The target is YdhG-like domain-containing protein from Bacillales, shown here as a sequence that may be one domain of it: MHPVKDPQVDEFIERLENPVQDIVSELRTLVFEAYPEMDEGFKWDKPSYAKEGLVCYMQTAKGHVNFGFYRGAELRDESNLLEGDGKKMRHVRLNRTDEIKSDELKLLIWDAVELNRK
The starting binder is an antibody Fv, with VH and VL each numbered sequentially from its first residue: VH: QVQLQQSAAELARPGASVKMSCKASGYTYNSFEFHWVKQRPGQGLEWIGYITSDGRFKEYNQNFKDKTTLTADKSSSTAYMQLNSLTSEDSAVYYCARNGKGGELAYWGQGTLVTVSA VL: DIVLTQSPASLAVSLGQRATISCRASESVRDDFGDQLNWFQQTPGQPPKLLIYGGSNLASGVPARFSGSGSGTDFSLNIHPMEEDDTAMYFCQQNDPSSQTFGGGTKLEIK

Backbone model:
Amino acid sequence: MHPVKDPQVDEFIERLENPVQDIVSELRTLVFEAYPEMDEGFKWDKPSYAKEGLVCYMQTAKGHVNFGFYRGAELRDESNLLEGDGKKMRHVRLNRTDEIKSDELKLLIWDAVELNRK
Amino acid sequence: QVQLQQSAAELARPGASVKMSCKASGYTYNSFEFHWVKQRPGQGLEWIGYITSDGRFKEYNQNFKDKTTLTADKSSSTAYMQLNSLTSEDSAVYYCARNGKGGELAYWGQGTLVTVSA
Amino acid sequence: DIVLTQSPASLAVSLGQRATISCRASESVRDDFGDQLNWFQQTPGQPPKLLIYGGSNLASGVPARFSGSGSGTDFSLNIHPMEEDDTAMYFCQQNDPSSQTFGGGTKLEIK
């Protein structure tokens, strides 16, 4: 277990207000629980995650967080969590921490990493 | 004030390799992206790829994946691009560019001219 | 890969008049981060200069006579009024986080 956290993401989280701050913090923990060796960065003014390619991101708004997948359109999404109509990106909209479906999201994160390995 | 200083022009033979640099100044912290763009004389612009200033994230245009190697040195705020197996098709000006807050290519270096001559 | 088709390839405009350059994408450039379509100016011997980002946002230091419009697949760059310094090549660009492409360019001259 070797999570390497980016100080820019720490600073970003510190500036957020709840409920968004709690959602982002829980998602960050979830990402590293799913894949401890995930590379965390800060791109396009948001937390961004990569492993052998782009995996997922956290896009914040005043009252919600979109937990997004750069290659979301290629994911099987067996739990039907993903929304969006762009070519590649899909996301899960989260207004509260109790909406975070931890096991299902961990599978999506893992599957997204596996997409980059093909 | 962000500035990008690129290394001097290169003259090389077919089959050789060249390595050019792009040094960013005007900021002393925060991760950012160095993008690379090719322009042959009288022709348009081709995106090669990017690397973050700390080297943790990279993406390559598929057409350049086997041609180029991107590296970065965080301590000197310098990115490097190596071109391998040079042919006359590689004769071009190579620009580095740095992203702005929204990911847009807001800052550009002066370009490095590479001439491949038999 | 998203193909960007610019039109016209060349354009001559009188001083003070309006220049309009079109960019059409082979598929939508809209993603979770917005319309990923930018405009650049390039004079000979110089690097590209960012004019417009996100379809319609004016880049820092760019005069208000430059404007961008459109969404999805169809975008335009407008220059009004046309000035001498605007003689240049103009490129549109889509900037998907993992793949980026440029249009073929439009040469703009004073008539």

Every structure here is modelled, and every effect on binding is a computer's estimate from the predicted interface, not a laboratory measurement.

The first mutant carries VH F34I, a substitution in CDR-H1. It is predicted to be harmless, level with the starting design, which stays the current lead. F34 has no steady contact with the target, and neither does I34. The swap trades an aromatic side chain for a smaller aliphatic one, and since neither meets the target, a neutral result is unsurprising.

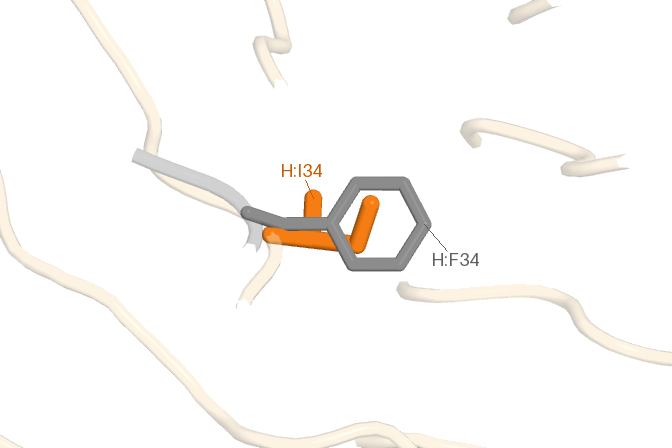
Close-up of VH F34I, with the old side chain in gray, the new one in orange and no target residue (blue) close enough to be drawn. Throughout, dashed lines are the polar contacts of just the one model drawn; the text follows the consensus of the predictions, so the two can differ.

Next comes VL D35E, in CDR-L1. This substitution is predicted to be helpful: the mutant scores above the starting design and becomes the current lead, so E35 is carried forward. The contacts do not explain why. Neither D35 nor E35 holds a steady contact with the target, and both are acidic, glutamate being one carbon longer. Elsewhere, VL N95 now rests against target W44, while VL D32 loses its packing against target H91.

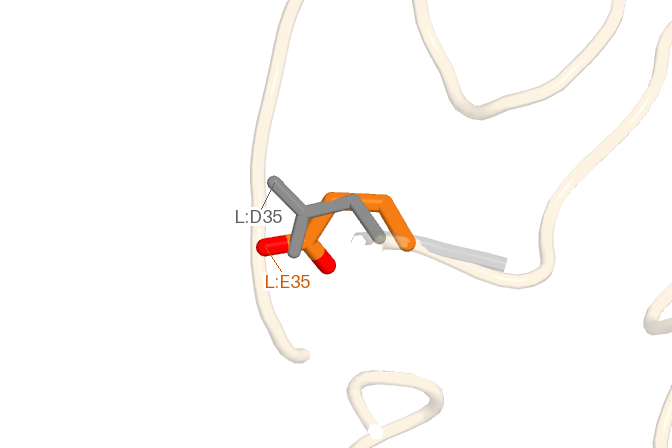
Close-up of VL D35E, with no target residue close enough to be drawn.

The third mutant pairs VH G102L, in CDR-H3, with VL F33S, in CDR-L1. Together they are predicted to be strongly harmful, far below the current lead, and both are dropped. In the lead, G102 only grazes target W44, whereas F33 is buried against target W44, K46, Y57, Y70 and M89. The mutant's modelled pose is too uncertain for its contacts to be read. Serine is small and polar, so losing the aromatic surface of F33 is a plausible cause, but this pair cannot separate it from the bulkier L102.

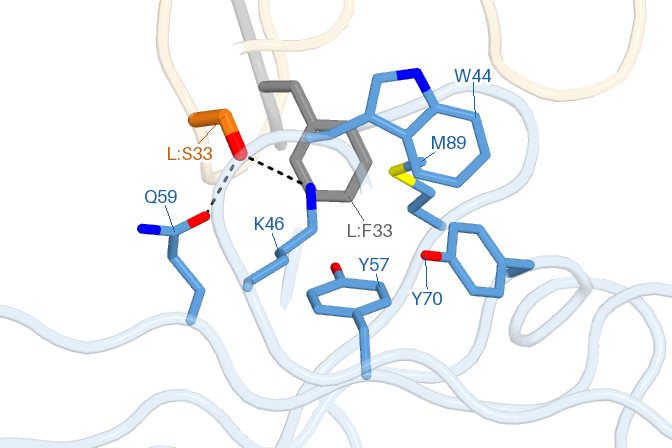
Close-up of VL F33S, with target residues W44, K46, Y57, Q59, Y70 and M89.

VL P97I changes a CDR-L3 residue. The mutant scores below the current lead, and P97 stays. The proline lies against target W44, Y70 and M89; isoleucine keeps all three neighbours and adds L54. On contacts alone this looks like a gain, so they do not explain the harm. The lesson is modest: an extra greasy contact does not guarantee a better prediction.

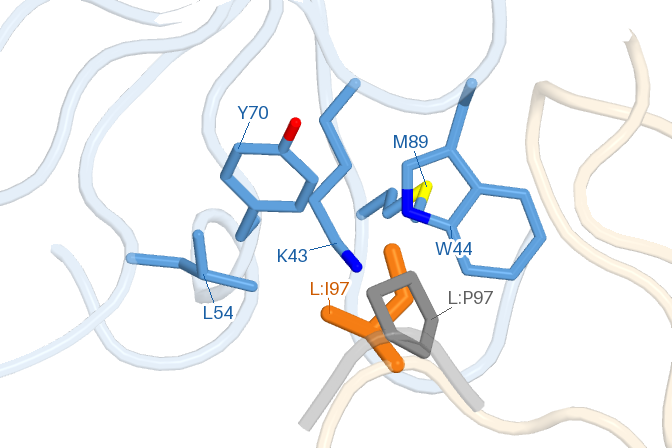
Close-up of VL P97I, with target residues K43, W44, L54, Y70 and M89.

VH Y29T, in CDR-H1, is then combined with VL N95G, in CDR-L3. The pair is predicted to be harmful, and the current lead is unchanged. Y29 has no steady contact, and T29 merely brushes target Q8. At the other site, N95 packs against target W44 and G95, having no side chain, loses that contact. VH Y50 and VH F57 both gain packing against target K43, yet this does not rescue the score. The loss at W44 may contribute, though the two substitutions are not separated.

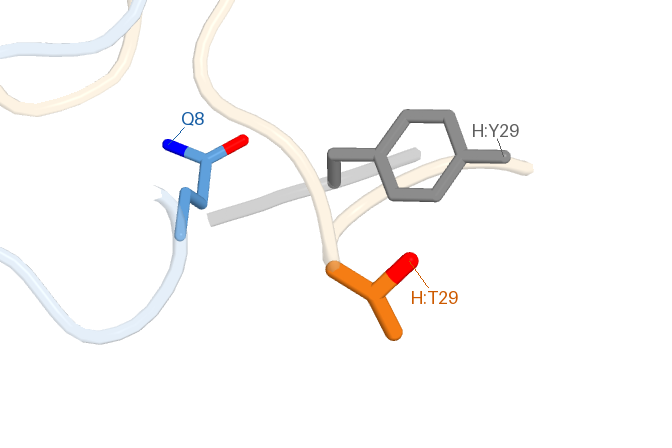
Close-up of VH Y29T, with target residue Q8.

In the next mutant, VL D32I, in CDR-L1, accompanies VL N95D, in CDR-L3. It falls far below the current lead, and neither substitution is kept. In the lead, the D32 side chain hydrogen-bonds to target Y57 and H91 and packs against Y57 and M89, while its backbone hydrogen-bonds to Q59. N95 touches W44. The new pose is not settled enough to show what replaces these contacts. Isoleucine's side chain cannot hydrogen-bond, which probably hurts at position 32, but N95D changes at the same time.

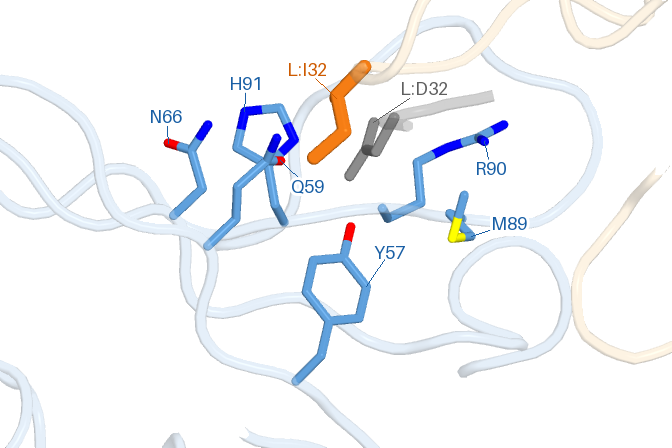
Close-up of VL D32I, with target residues Y57, Q59, N66, M89, R90 and H91.

VL D32W tests the same CDR-L1 position on its own. It too is predicted to be strongly harmful, and D32 remains in the current lead. Here the large drop belongs to position 32 alone. The starting contacts are those just described, and again the mutant's pose is too uncertain to read. Tryptophan is much larger than aspartate and carries no negative charge, so it is likely a poor substitute for a compact acid beside Y57 and H91.

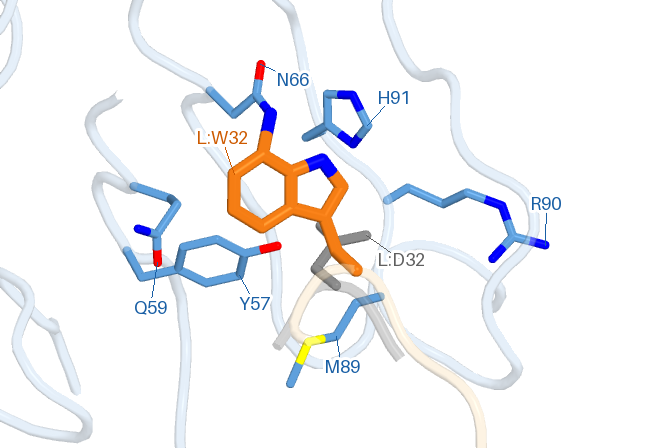
Close-up of VL D32W, with target residues Y57, Q59, N66, M89, R90 and H91.

VH Y50K moves the work to CDR-H2. This mutant scores below the current lead, and Y50 is retained. In the lead, Y50 makes only light contact with target K43 and L54; K50 has no steady contact with the target at all. VL N95 also loses its packing against W44. The likeliest reason is charge: a lysine here puts a second positive group near K43, where tyrosine was neutral.

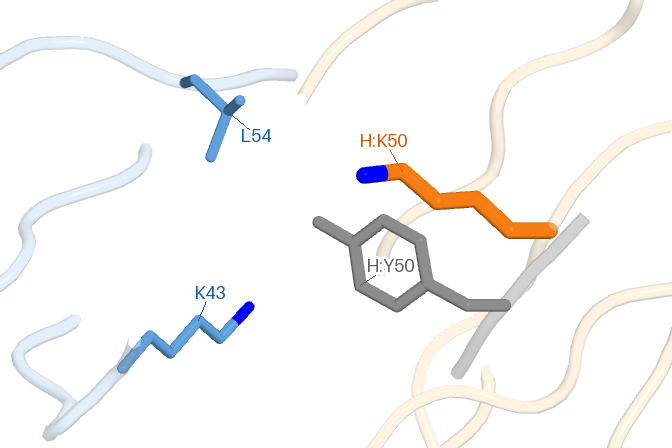
Close-up of VH Y50K, with target residues K43 and L54.

Two VL substitutions follow together, R30S in CDR-L1 and N95S in CDR-L3. They are predicted to be harmful, and the current lead stands. R30 lightly touches target G86 and K87; S30 reaches only G86, and S95 gives up the packing against W44. There are gains as well, with VH F57 packing against K43 and VL S98 hydrogen-bonding to K88. Serine is smaller than either residue it replaces, so lost contact surface may outweigh those gains, but the share of each substitution is unknown.

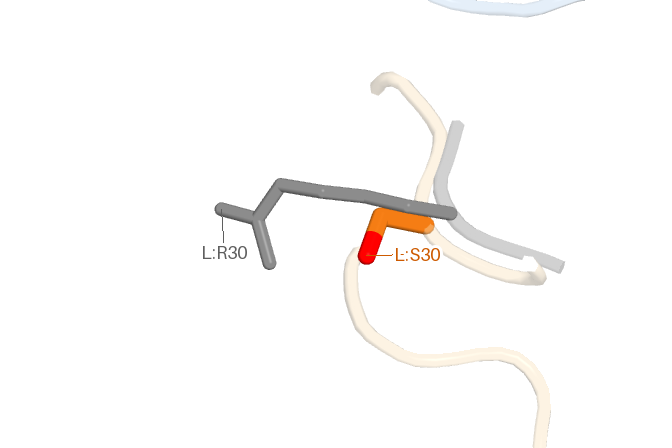
Close-up of VL R30S, with no target residue close enough to be drawn.

VH K101Y sits in CDR-H3. The substitution is predicted to be harmful, so K101 is kept. In the lead, K101 pairs backbone to backbone with target D45 through a hydrogen bond. Y101 packs against D45 instead, without that bond, and VL N95 again comes away from W44. Lysine's positive charge also suits an acidic neighbour, and tyrosine lacks it, which may add to the loss.

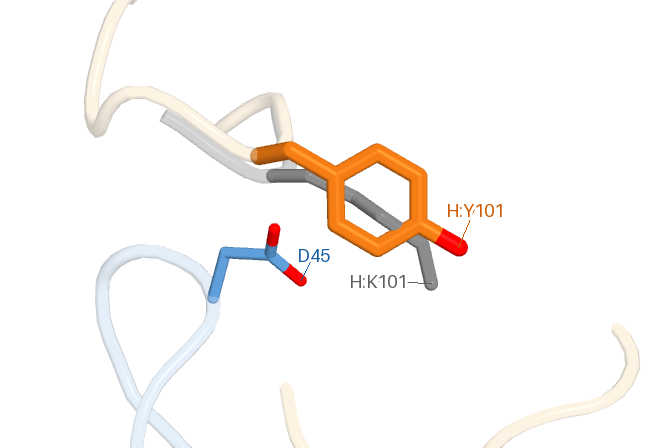
Close-up of VH K101Y, with target residue D45.

VL F33I, in CDR-L1, and VL P97T, in CDR-L3, are tried together. This mutant scores far below the current lead, and both are dropped. I33 still packs against target W44, K46, Y57 and M89 but loses Y70. T97 keeps W44, loses Y70 and M89, and picks up L54. The whole pose shifts: VH F57 trades D39 and A50 for E52, VL D32 leaves Y57, and the backbones of VH K101 and G102 now hydrogen-bond to W44. Isoleucine lacks the flat aromatic ring of F33, a plausible part of the cost, though P97T may share the blame.

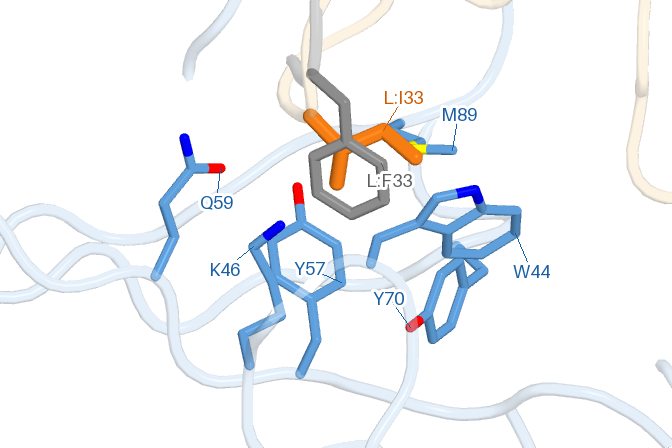
Close-up of VL F33I, with target residues W44, K46, Y57, Q59, Y70 and M89.

Another CDR-L3 pair is VL N95S with VL S98N. Together they are predicted to be harmless, on a par with the current lead, which does not change. S95 loses the packing against W44, and N98 lightly touches L54 where S98 touched both L54 and K88. In exchange, VH Y50 and VH F57 pack against K43, and VL I2 packs against K87. These gains may offset the losses. The result also suggests that N95's contact with W44 is dispensable, at least in this company.

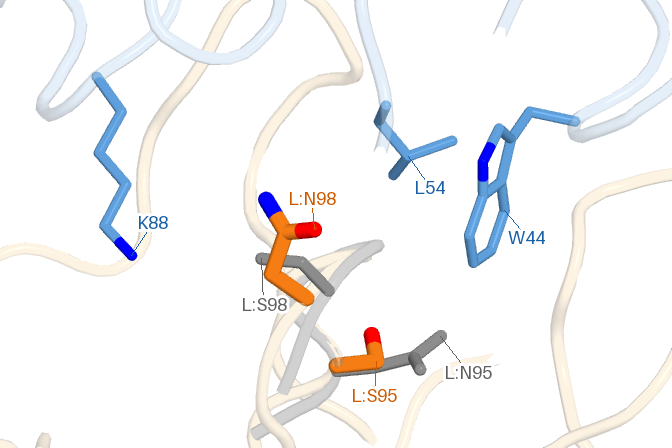
Close-up of VL S98N and N95S, with target residues W44, L54 and K88.

VH N30D, in CDR-H1, is joined by VH G102A, in CDR-H3. The pair is predicted to be helpful, scoring above the current lead, and D30 and A102 both move into the new lead. The local contacts hardly account for it: N30 packs against target Q8 while D30 only skims it, and A102 grazes W44 much as G102 did. The visible gain is elsewhere, where VL D32 packs against H91 again. Which substitution helps, or whether both do, stays open.

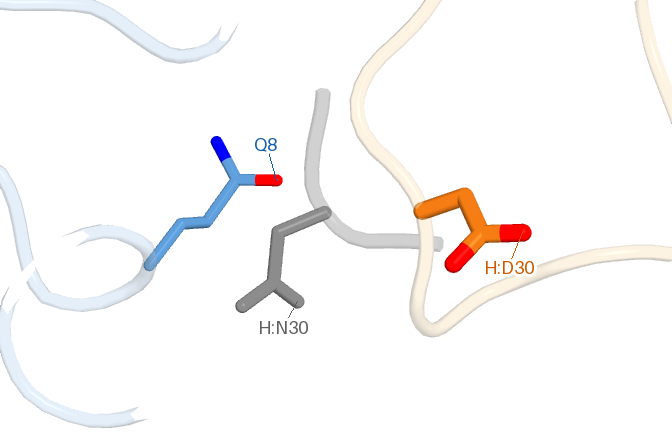
Close-up of VH N30D, with the old binder laid onto the new pose and target residue Q8.

VL G55A lies in CDR-L2. It is predicted to be harmless, matching the current lead, and G55 stays. Neither the glycine nor the alanine has a steady contact with the target. Adding one methyl group away from the interface would be expected to matter little.

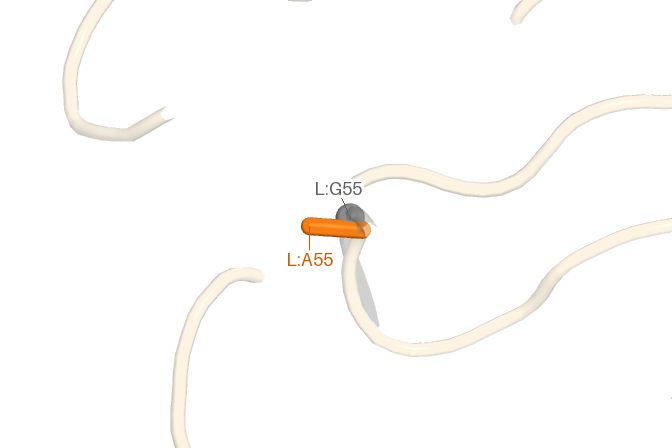
Close-up of VL G55A, with no target residue close enough to be drawn.

VL D96I, in CDR-L3, replaces an acid with a greasy side chain. The mutant drops far below the current lead, and D96 is kept. D96 forms a salt bridge with target K88; I96 has no steady contact. Other contacts go too: VH F57 leaves L54, VH K101 leaves D45 and VL N95 leaves W44. Isoleucine has no charge to offer K88, so the missing salt bridge is the most likely root of this large loss.

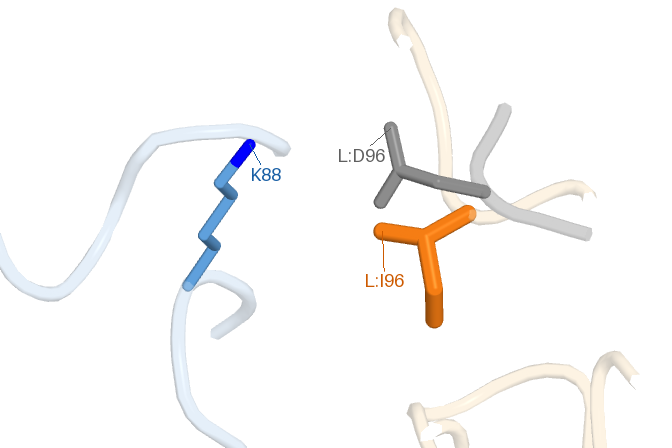
Close-up of VL D96I, with target residue K88.

VH R56K, in CDR-H2, is paired with VL R30Y, in CDR-L1. The mutant scores above the current lead and takes its place, carrying K56 and Y30 forward. The R56 side chain hydrogen-bonds to the backbone of target E40; K56 keeps this bond and adds a salt bridge with D6. Y30 packs against D85 and G86, where R30 made only light contact, and pairs backbone to backbone with K87. Beside it, VL D31 gains packing against G86 and K87 and a hydrogen bond to the backbone of K88. VL N95 loses W44 once more. Replacing arginine with neutral tyrosine also removes a positive charge near K87, which may help, but the two substitutions cannot be credited separately.

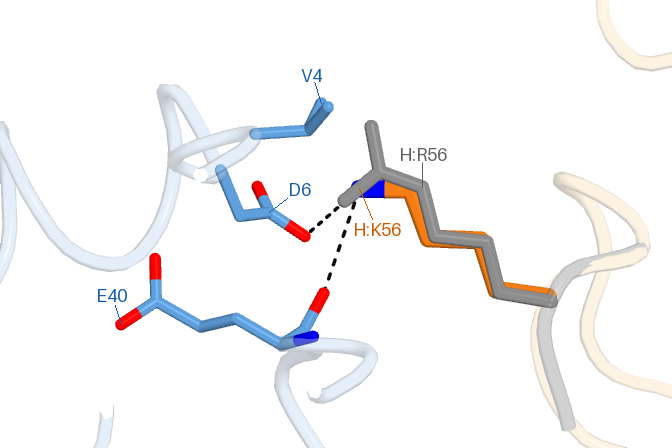
Close-up of VH R56K, with target residues V4, D6 and E40.

VL S98A returns to CDR-L3. It is predicted to be harmless, no better or worse than the current lead, so S98 remains. S98 lightly touches L54 and K88, and A98 keeps only the touch on L54. Losing a small hydroxyl group at such a marginal contact seems to cost little.

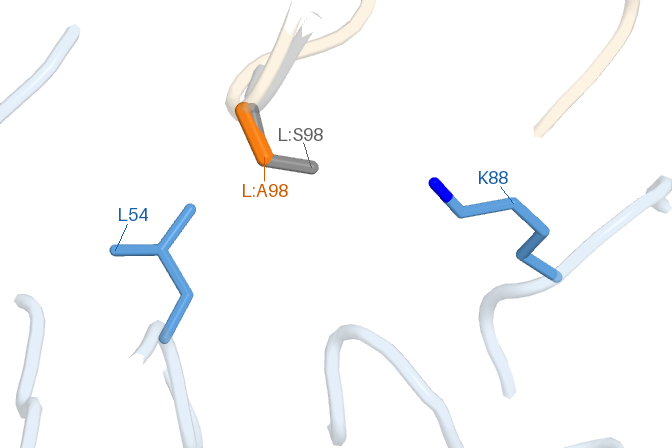
Close-up of VL S98A, with target residues L54 and K88.

The best design overall is therefore the mutant that brought in VH R56K and VL R30Y. It differs from the start by VH N30D, R56K and G102A and VL R30Y and D35E, and is predicted to be far better than the starting design: VH: QVQLQQSAAELARPGASVKMSCKASGYTYDSFEFHWVKQRPGQGLEWIGYITSDGKFKEYNQNFKDKTTLTADKSSSTAYMQLNSLTSEDSAVYYCARNGKAGELAYWGQGTLVTVSA VL: DIVLTQSPASLAVSLGQRATISCRASESVYDDFGEQLNWFQQTPGQPPKLLIYGGSNLASGVPARFSGSGSGTDFSLNIHPMEEDDTAMYFCQQNDPSSQTFGGGTKLEIK

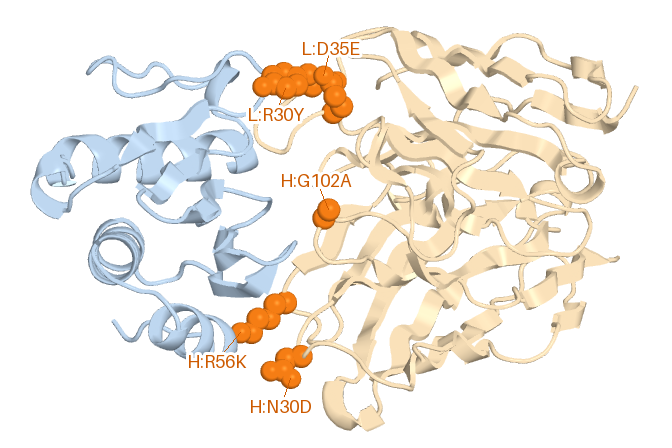
The whole final complex, with the target in pale blue, the binder in pale orange and the side chains that differ from the start as orange spheres.

What this target wants, as far as the predictions go, is a binder that matches its charges around an aromatic and greasy centre. That centre is W44, Y57, Y70 and M89, and VL F33 fills it. Both mutants that replaced F33 fell far, each with a second substitution, so the predictions favor keeping a large aromatic there without proving the point. P97 beside it is best left as proline: isoleucine alone was harmful.

Around the centre, the target's lysines favor acids. VL D96 facing K88 is the clearest case, since its loss alone was strongly harmful. VH E33 forms a salt bridge with K43 in the final model, though it was never varied. VL D32, hydrogen-bonded to Y57 and H91, should stay a small acid; tryptophan alone was strongly harmful there. Near K43, VH position 50 favors neutral tyrosine over lysine.

Where the target is acidic, the binder does well with a positive charge. VH K56 meets D6, and VH K101 sits at D45, where tyrosine was predicted to be worse. At VL position 30, tyrosine came with a gain and serine with a loss, both in pairs, so the preference for a larger side chain there is tentative.

Some positions look forgiving. VL S98 tolerates alanine, and VH F34 and VL G55 accept small changes away from the target. VL N95 need not hold W44, because the best design does without that contact. The things to avoid are greasy residues in place of the acids at VL 32 and 96, and added positive charge beside K43. VH D30 and D54 lie near the target's acidic E11 and D6, a possible weakness that these mutants leave unresolved.